Scientist: The target is an SH3b domain-containing protein from Phreatobacter, and the sequence here may be one domain of it.
Target sequence: MTRLPSHARRTALAAAVCALMGAASPAHAINAVCEVLPTSDGFAALRAGPSTDARLIARMKTGHSVHLRARNQGEVIRSGPWTQVIYWPNGELYIPSQPEFRTGQIGWVAQRLIGDCG
Starting binder, an antibody Fv with a heavy chain (HC) and a light chain (LC), each numbered straight along its length: VH: QVQLKESGPGLVAPSQSLSITCTVSGFSITKSIFSWIRQPPGKGLEWLGVIVGKIKVYYNSAFLSRLSISKDNSKSQVFLKMNSLQTDDTAIYYCVRQEGSGRGVWGAGTTVTVSS VL: DVLMTQTPLSLPVSLGDQASISCRSSQSLLLGDGNNYLEWYLQKPGQSPQLLIYKGSNRASGVPDRFSGSGSGTDFTLKINRVEAEDLGLYYCFQILHLPWTFGGGTKLEIK

This is the structural model for those sequences.
């Protein structure tokens, strides 16, 4: 069973973190709901992994909501310039109390394409 | 930092309506989740309702149709209205911003006294 | 409505003691995402409640490590390893999974 992507990612992440931390998204978000920012194509890609080569899950239109995913310690789940989010079709927003919350699509989006978190 | 400040009428006569404004600073409220919670004197906390995102509102059914929660994103304000006040509606009323991870940020609260 | 039962209602302690507060939910607070939607709050005299623990076991930012939350599903515990004077007040558990969201009845932590 080949598991080396995690080691390569850790090494690459350490180097990328040094380069990107000063300009990137906050390491600890106060608000967990963000908005897809304007792009030239009118959407941000939701992907199955933290890579432009990963399978496309959805095209999230500008202005749609995404729900940031966090570890048990409250830290946003990130991989280099990617952050993990939950997205519902048409940019809907659900809370855990709603059955629809569990239908959210979990995936990765480039951090620079989301903002206005709050 | 995120700050929440409630502003209400202080004293209200029975059978009248209550309006409280929560003014939010430090972030945009457009996609945020807000609860209203109250605490009667010497008693515990009671959850009144939540507004989710733009327009979804869920109320505690114990207050039936007496409650209305809304917000104005352009003014960074969240509103609570409550009709048909009685003396047992006397309480401190809190505005609470819910994070997507369930971590709440609370205002200082505003005291509303219902008395003739 | 989900009933949240806190015990004890009053917990007299000496400074430096360990304190333990129980919260029991009439329905499971564990969602299929692996999270428990249970919070603990401290309300100091004259103040608004402040978050101590979220998702059952995670300390909020700035909360001292003498506070810990444990449990899952229906049974949750807040522990204070060494009670300090600033820890005195009312403790509430709060479930945010089932509408309407509901609080426990509170536990008053006070000096003997």
All effects discussed here are read from computer-predicted structures scored where binder and target meet; none is measured.
In the first trial, does the variant with LC L to F at position 31 and LC L to S at position 97 show enhanced affinity over the parent?

Colleague: No, the predicted affinity is greatly diminished, so the parent stays. In the parent, LC L31 in CDR-L1 packs against target F101 and R102. LC L97 in CDR-L3 packs against target P96, and its backbone hydrogen-bonds to target S97. With both replacements, neither residue can be placed reliably. Small, polar serine probably offers P96 too little greasy surface, but the trial can't separate the two changes.

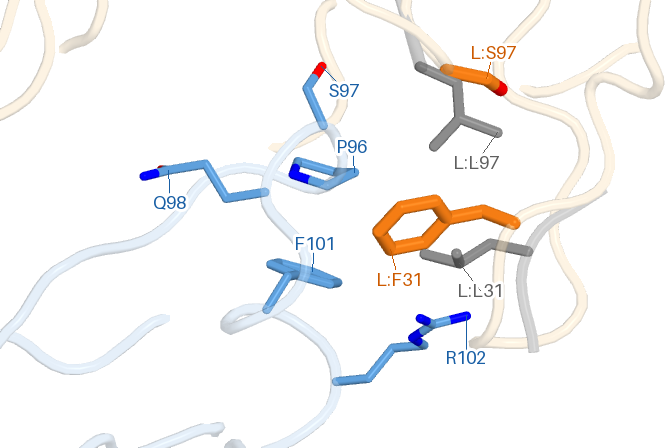
Close-up of LC L to F at position 31 and LC L to S at position 97, laid onto the earlier pose, with old side chains gray, new ones orange and target residues, including P96, S97 and F101, blue. Only one of the repeated predictions is pictured each time, with dashes for its possible hydrogen bonds; a bond that most other predictions lack is treated as absent in the text.

Scientist: Is pairing HC S to G at position 28 with LC L to I at position 97 harmful or helpful to the complex?

Colleague: Harmful, by prediction, and the parent is kept. HC S28, in CDR-H1, only grazes target D116, while LC L97 has the P96 packing and the backbone bond to S97. Neither new residue gets a dependable position. Isoleucine is as greasy as leucine, so lost hydrophobicity doesn't account for this; the contacts leave the cause open.

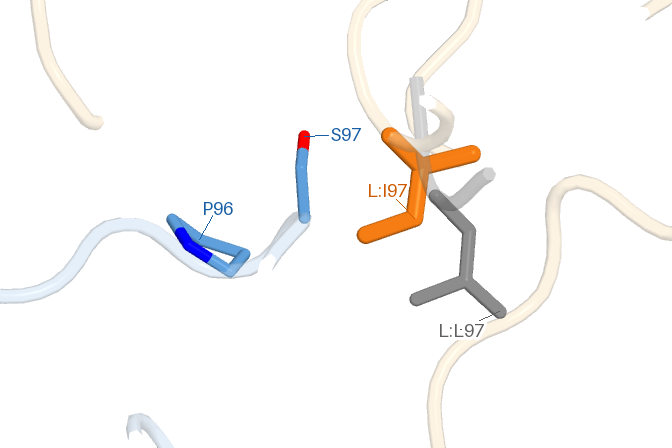
Close-up of LC L to I at position 97, with target P96 and S97.

Scientist: I hope you don't mind my asking, but does HC K to R at position 31 reduce how well the binder holds onto the target?

Colleague: No, the predicted hold becomes firmer, and this variant is the new parent. HC K31, in CDR-H1, packs on target V33 and E35. R31 keeps both contacts and adds salt bridges to target E35 and D116. HC F27 loses target G118 and LC L31 loses R102, yet the balance is favorable. Both side chains are positive, but arginine's larger charged group probably engages the acidic residues better.

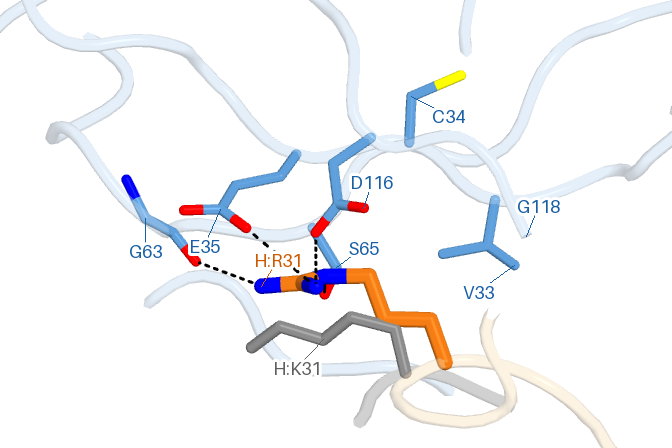
Close-up of HC K to R at position 31, with target V33, E35 and D116 among the residues drawn.

Scientist: Does the variant with HC I to V at position 33 and HC R to N at position 103 show enhanced affinity over the parent?

Colleague: Yes, enhanced by a large margin in the prediction, and it becomes the parent. HC V33, in CDR-H1, still packs on target I95, as I33 did. In CDR-H3, R103 has no steady contact, whereas N103 lightly touches target A29, I30 and A32. The pose shifts: HC F27 regains G118 and HC E99 bonds to and packs on H67, while R31 loses D116 and HC K56 loses its bond to the L93 backbone. Uncharged asparagine may suit that nonpolar stretch better than arginine, but the credit can't be divided.

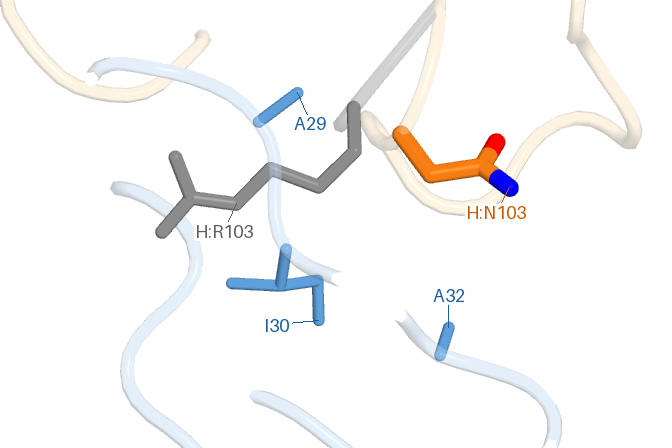
Close-up of HC R to N at position 103, the old binder laid onto the new pose, with target A29, I30 and A32.

Scientist: Are HC E to Q at position 99 and HC G to F at position 100, made together, harmful or helpful to the complex?

Colleague: Harmful, and strongly so in the prediction; the parent stays. Both sit in CDR-H3. E99 hydrogen-bonds to and packs on target H67; Q99 turns to I30 instead, packing there and bonding to its backbone. G100 has no steady contact, while F100 packs on target I95 and P96. As the pose shifts, HC R31 loses its packing on S65, and HC R97 and LC Y54 lose bonds to the backbones of I30 and R71. Losing glutamate's charge may matter, though the pair hides which change does the damage.

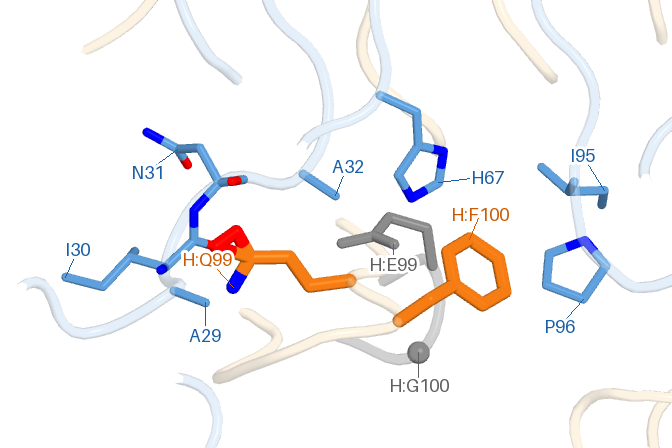
Close-up of HC E to Q at position 99 and HC G to F at position 100, the old binder laid onto the new pose, with target I30, H67, I95 and P96 among the residues drawn.

Scientist: Does combining HC K to V at position 56 with HC N to L at position 103 reduce how well the binder holds onto the target?

Colleague: Yes, the predicted hold is greatly reduced, and the parent remains. K56, in CDR-H2, lightly touches target E92, Y94 and Q98; N103 does the same with A29, I30 and A32. Neither V56 nor L103 settles into a trustworthy position. Valine has no positive charge to offer E92, a likely part of the problem, but the two changes aren't tested apart.

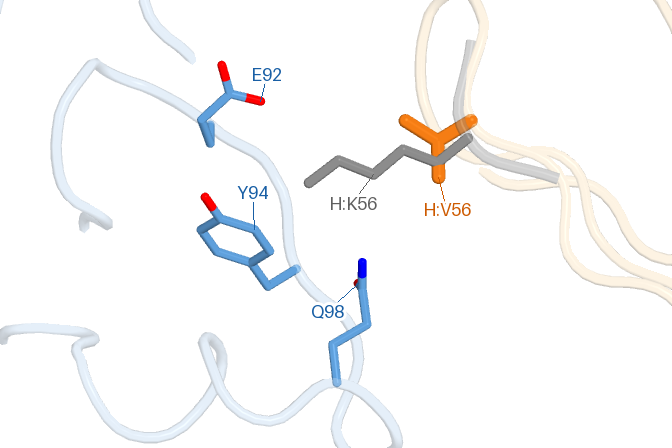
Close-up of HC K to V at position 56, laid onto the earlier pose, with target E92, Y94 and Q98.

Scientist: Does the variant with HC R to V at position 97 and LC L to V at position 31 show enhanced affinity over the parent?

Colleague: No, diminished, according to the prediction; the parent stands. HC R97, in CDR-H3, hydrogen-bonds to target N31 and to the backbone of I30. LC L31 packs on target P96 and F101. Both valines lack steady contacts. The pose shifts, and HC E99 loses H67 while HC R31 trades a bond to the G63 backbone for one to D116's. Valine's side chain can't hydrogen-bond, which probably hurts at 97, though the smaller side chain at LC 31 may contribute.

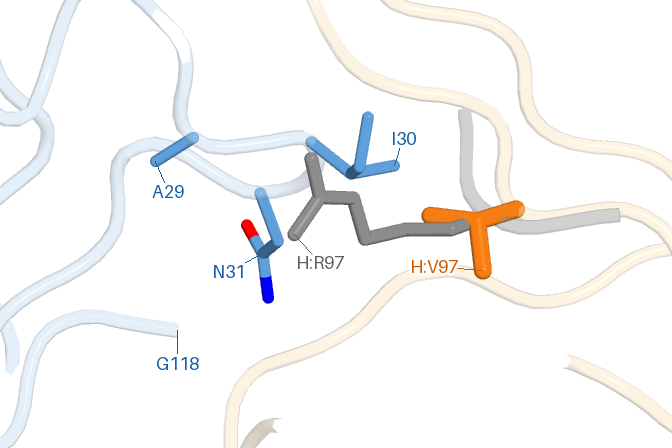
Close-up of HC R to V at position 97, with target I30 and N31 among the residues drawn.

Scientist: Is HC V to W at position 52 harmful or helpful to the complex?

Colleague: Harmful, with a large predicted loss, so the parent is unchanged. V52, in CDR-H2, packs on target L93 and I95. W52 has no reliable placement. This replacement is alone, so the loss is its own; tryptophan is probably too bulky for a spot that valine fills.

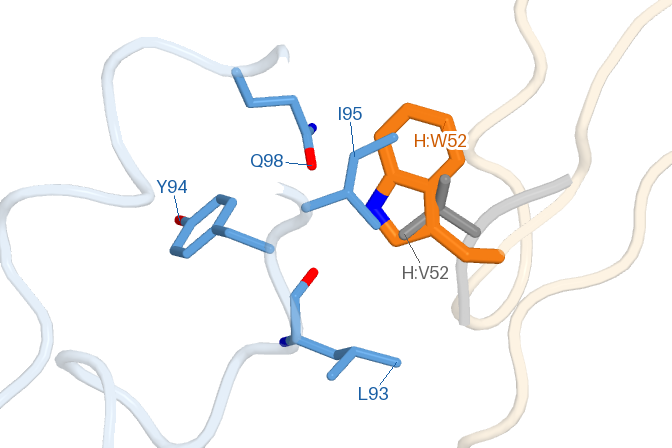
Close-up of HC V to W at position 52, laid onto the earlier pose, with target L93 and I95 among the residues drawn.

Scientist: Do HC R to N at position 31 and LC L to Y at position 31 together reduce how well the binder holds onto the target?

Colleague: Yes, the hold is much reduced in the prediction, and the parent stays. HC R31 packs on target V33, E35 and S65, forms a salt bridge with E35, and hydrogen-bonds to S65 and the G63 backbone. N31 keeps only hydrogen bonds to E35 and S65. LC Y31 still packs on P96 and F101 and adds R102, but the overall pose is different. Asparagine's missing charge is a likely factor, not an isolated one.

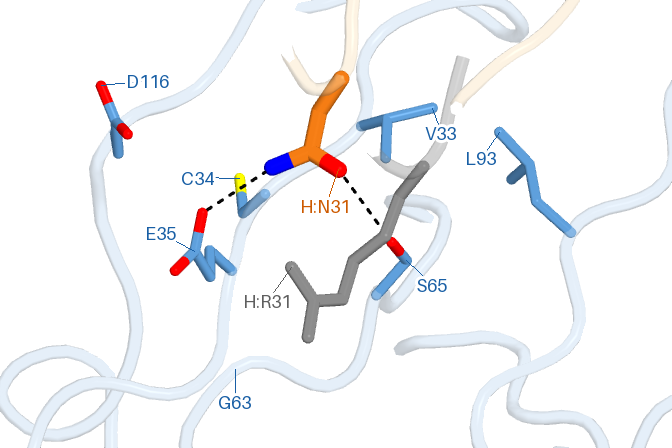
Close-up of HC R to N at position 31, with target V33, E35, G63 and S65 among the residues drawn.

Scientist: Does the variant with HC R to P at position 31 and LC D to F at position 33 show enhanced affinity over the parent?

Colleague: No, the predicted affinity is far lower, and the parent holds its place. HC R31 has the same rich set of contacts as before, while LC D33, in CDR-L1, just brushes target F101. Neither replacement is placed with confidence. Proline has neither charge nor a hydrogen-bonding side chain, so it probably can't stand in for arginine; the share due to F33 is unknown.

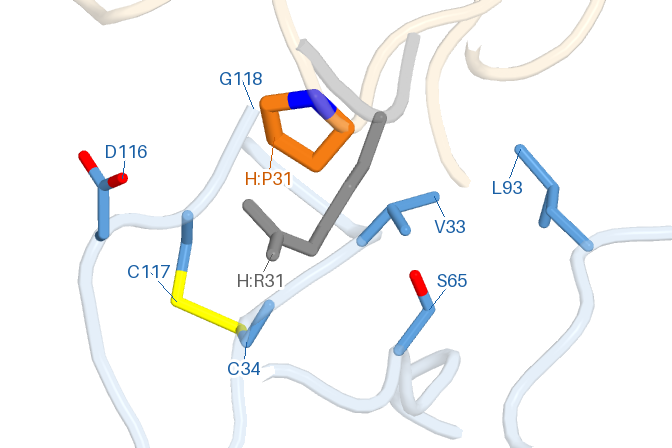
Close-up of HC R to P at position 31, laid onto the earlier pose, with target V33, S65 and D116 among the residues drawn.

Scientist: Are HC G to F at position 100 and LC W to E at position 101 harmful or helpful to the complex?

Colleague: Helpful, by prediction, and this variant becomes the parent. HC F100 packs on target H67, I86, W88, P96 and F101, where glycine has no steady contact. LC W101, in CDR-L3, packs on I95 and hydrogen-bonds to S97; E101 only skims them. Elsewhere, HC V33 gains L93, HC V50 gains I95, and HC K56 regains its bond to the L93 backbone. HC E99 stops packing on H67, LC L31 loses P96, and LC I96 loses its backbone bond to S97. The aromatic side chain probably suits this largely greasy, aromatic surface, but E101's share is unclear.

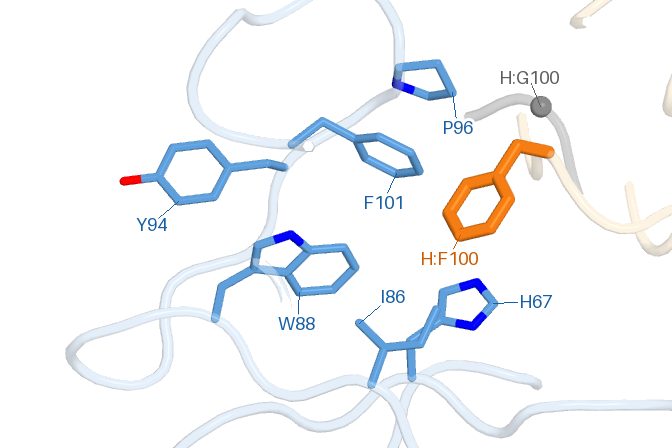
Close-up of HC G to F at position 100, with target H67, I86, W88, P96 and F101 among the residues drawn.

Scientist: Does LC I to H at position 96 reduce how well the binder holds onto the target?

Colleague: Yes, the predicted hold drops sharply, and the parent is retained. I96, in CDR-L3, lightly touches target P96 and S97, and so does H96. The pose shifts, however, costing HC F27 its packing on N31 and HC E99 its packing on A32. Histidine's greater polarity may be unwelcome here, but the local contacts don't explain so large a loss.

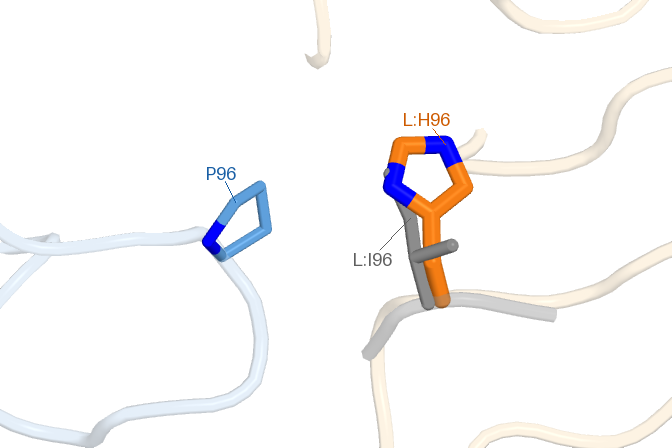
Close-up of LC I to H at position 96, with target P96.

Scientist: Does the variant with LC S to Q at position 61 show enhanced affinity over the parent?

Colleague: No, comparable in the prediction, so the parent isn't replaced. S61, in CDR-L2, packs on target H28, and Q61 does too. Both side chains are polar and uncharged, which probably explains why the swap is tolerated.

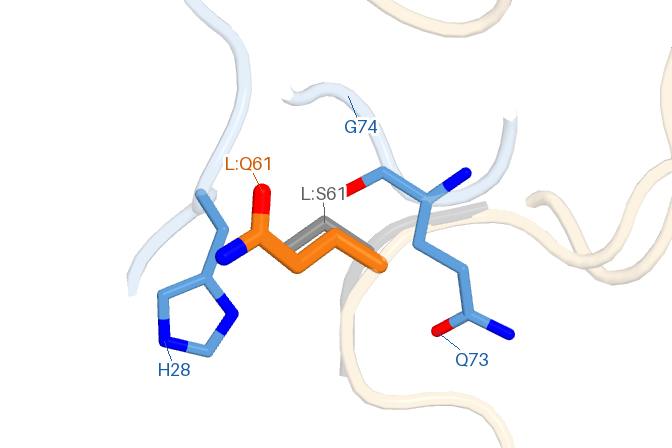
Close-up of LC S to Q at position 61, with target H28, Q73 and G74.

Scientist: Is joining LC Y to M at position 54 with LC S to I at position 61 harmful or helpful to the complex?

Colleague: Harmful, the prediction says, and the parent stays. LC Y54, a framework residue, lightly touches target R71, N72, Q73 and G74; M54 has no steady contact. I61 leaves H28 and packs on I30 and G74. The pose shifts: HC V2 and HC E99 gain A29, and HC R97 bonds to the G118 backbone, but E99 loses A32 and its bond to H67, and HC F100 loses I86. Swapping polar serine for greasy isoleucine may drive the move, though M54 could equally be involved.

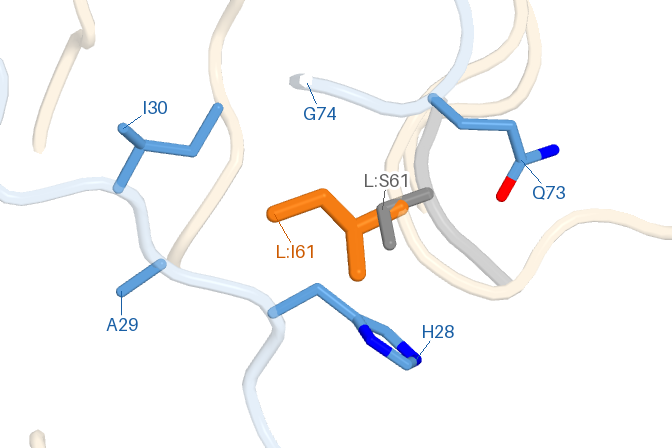
Close-up of LC S to I at position 61, with target H28, I30 and G74 among the residues drawn.

Scientist: Does HC E to L at position 99 reduce how well the binder holds onto the target?

Colleague: Yes, the hold is predicted to be reduced, and the parent remains. E99 packs on target A32 and hydrogen-bonds to H67. L99 makes only slight contact with V33 and H67. The pose shifts, and HC R31 loses its bond to S65 while HC N103 loses its bond to the I30 backbone. Leucine's side chain can't hydrogen-bond, the likeliest reason for the loss at H67.

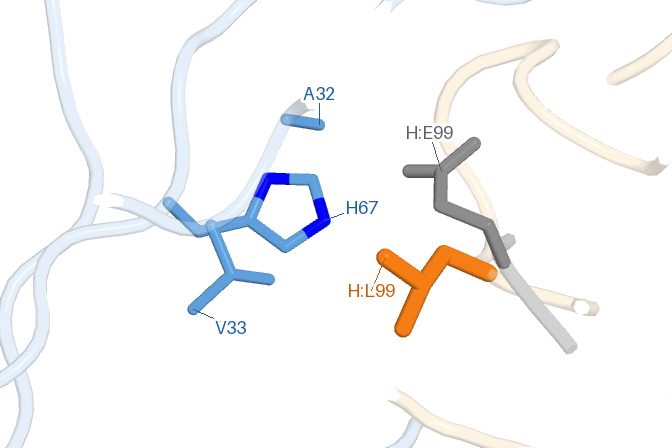
Close-up of HC E to L at position 99, with target A32, V33 and H67.

Scientist: Does the variant with HC K to A at position 56 and HC N to E at position 103 show enhanced affinity over the parent?

Colleague: No, diminished in the prediction, and the parent stays. K56 now forms a salt bridge with target E92 and bonds to the L93 backbone; A56 just touches Q98. N103 packs on A29 and I30 and bonds to I30's backbone, while E103 only packs on I30. HC F27, E99 and F100 also lose their packing on N31, A32 and I86. Alanine can't replace lysine's charge, a probable cause, but E103 changes alongside it.

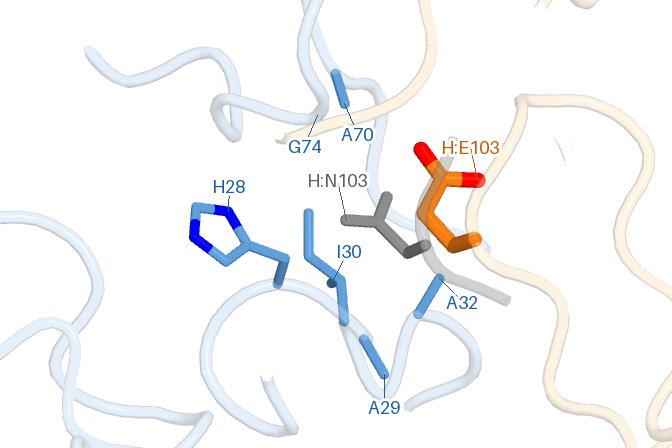
Close-up of HC N to E at position 103, with target A29 and I30 among the residues drawn.

Scientist: Which design is best overall, and what does it carry?

Colleague: The parent from the trial that brings in HC F100 and LC E101. It differs from the start by HC R31, V33, F100 and N103 and LC E101, and its predicted binding is far better than the starting design's.
Best design: VH: QVQLKESGPGLVAPSQSLSITCTVSGFSITRSVFSWIRQPPGKGLEWLGVIVGKIKVYYNSAFLSRLSISKDNSKSQVFLKMNSLQTDDTAIYYCVRQEFSGNGVWGAGTTVTVSS VL: DVLMTQTPLSLPVSLGDQASISCRSSQSLLLGDGNNYLEWYLQKPGQSPQLLIYKGSNRASGVPDRFSGSGSGTDFTLKINRVEAEDLGLYYCFQILHLPETFGGGTKLEIK

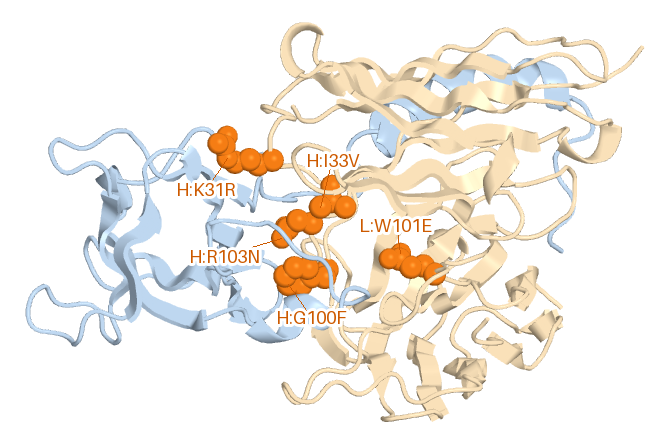
The whole final complex, target pale blue and binder pale orange, with the side chains that differ from the start as orange spheres.

Scientist: What, then, does this target want from a binder?

Colleague: The predictions favor a long, positive side chain at HC 31, facing target E35: arginine beats lysine, and asparagine and proline do worse, though each comes with a second change. Lysine at HC 56 suits E92; valine and alanine both fare worse, always alongside a change at 103. HC E99 is best kept for H67, since leucine alone weakens the prediction.

Greasy contacts matter too. A compact valine at HC 52 suits L93 and I95, and tryptophan there is one to avoid. Phenylalanine at HC 100 appears in a better design with E99 kept and LC E101 added, but in a much worse one with Q99, so its value may depend on its neighbors. Asparagine at HC 103 looks preferable to arginine, leucine or glutamate, though never tested alone.

On the light chain, keep leucine at 31 and 97; every alternative tried does worse, but always in a pair. Avoid histidine at 96. Position 61 accepts serine or glutamine, so it is a freer place to vary.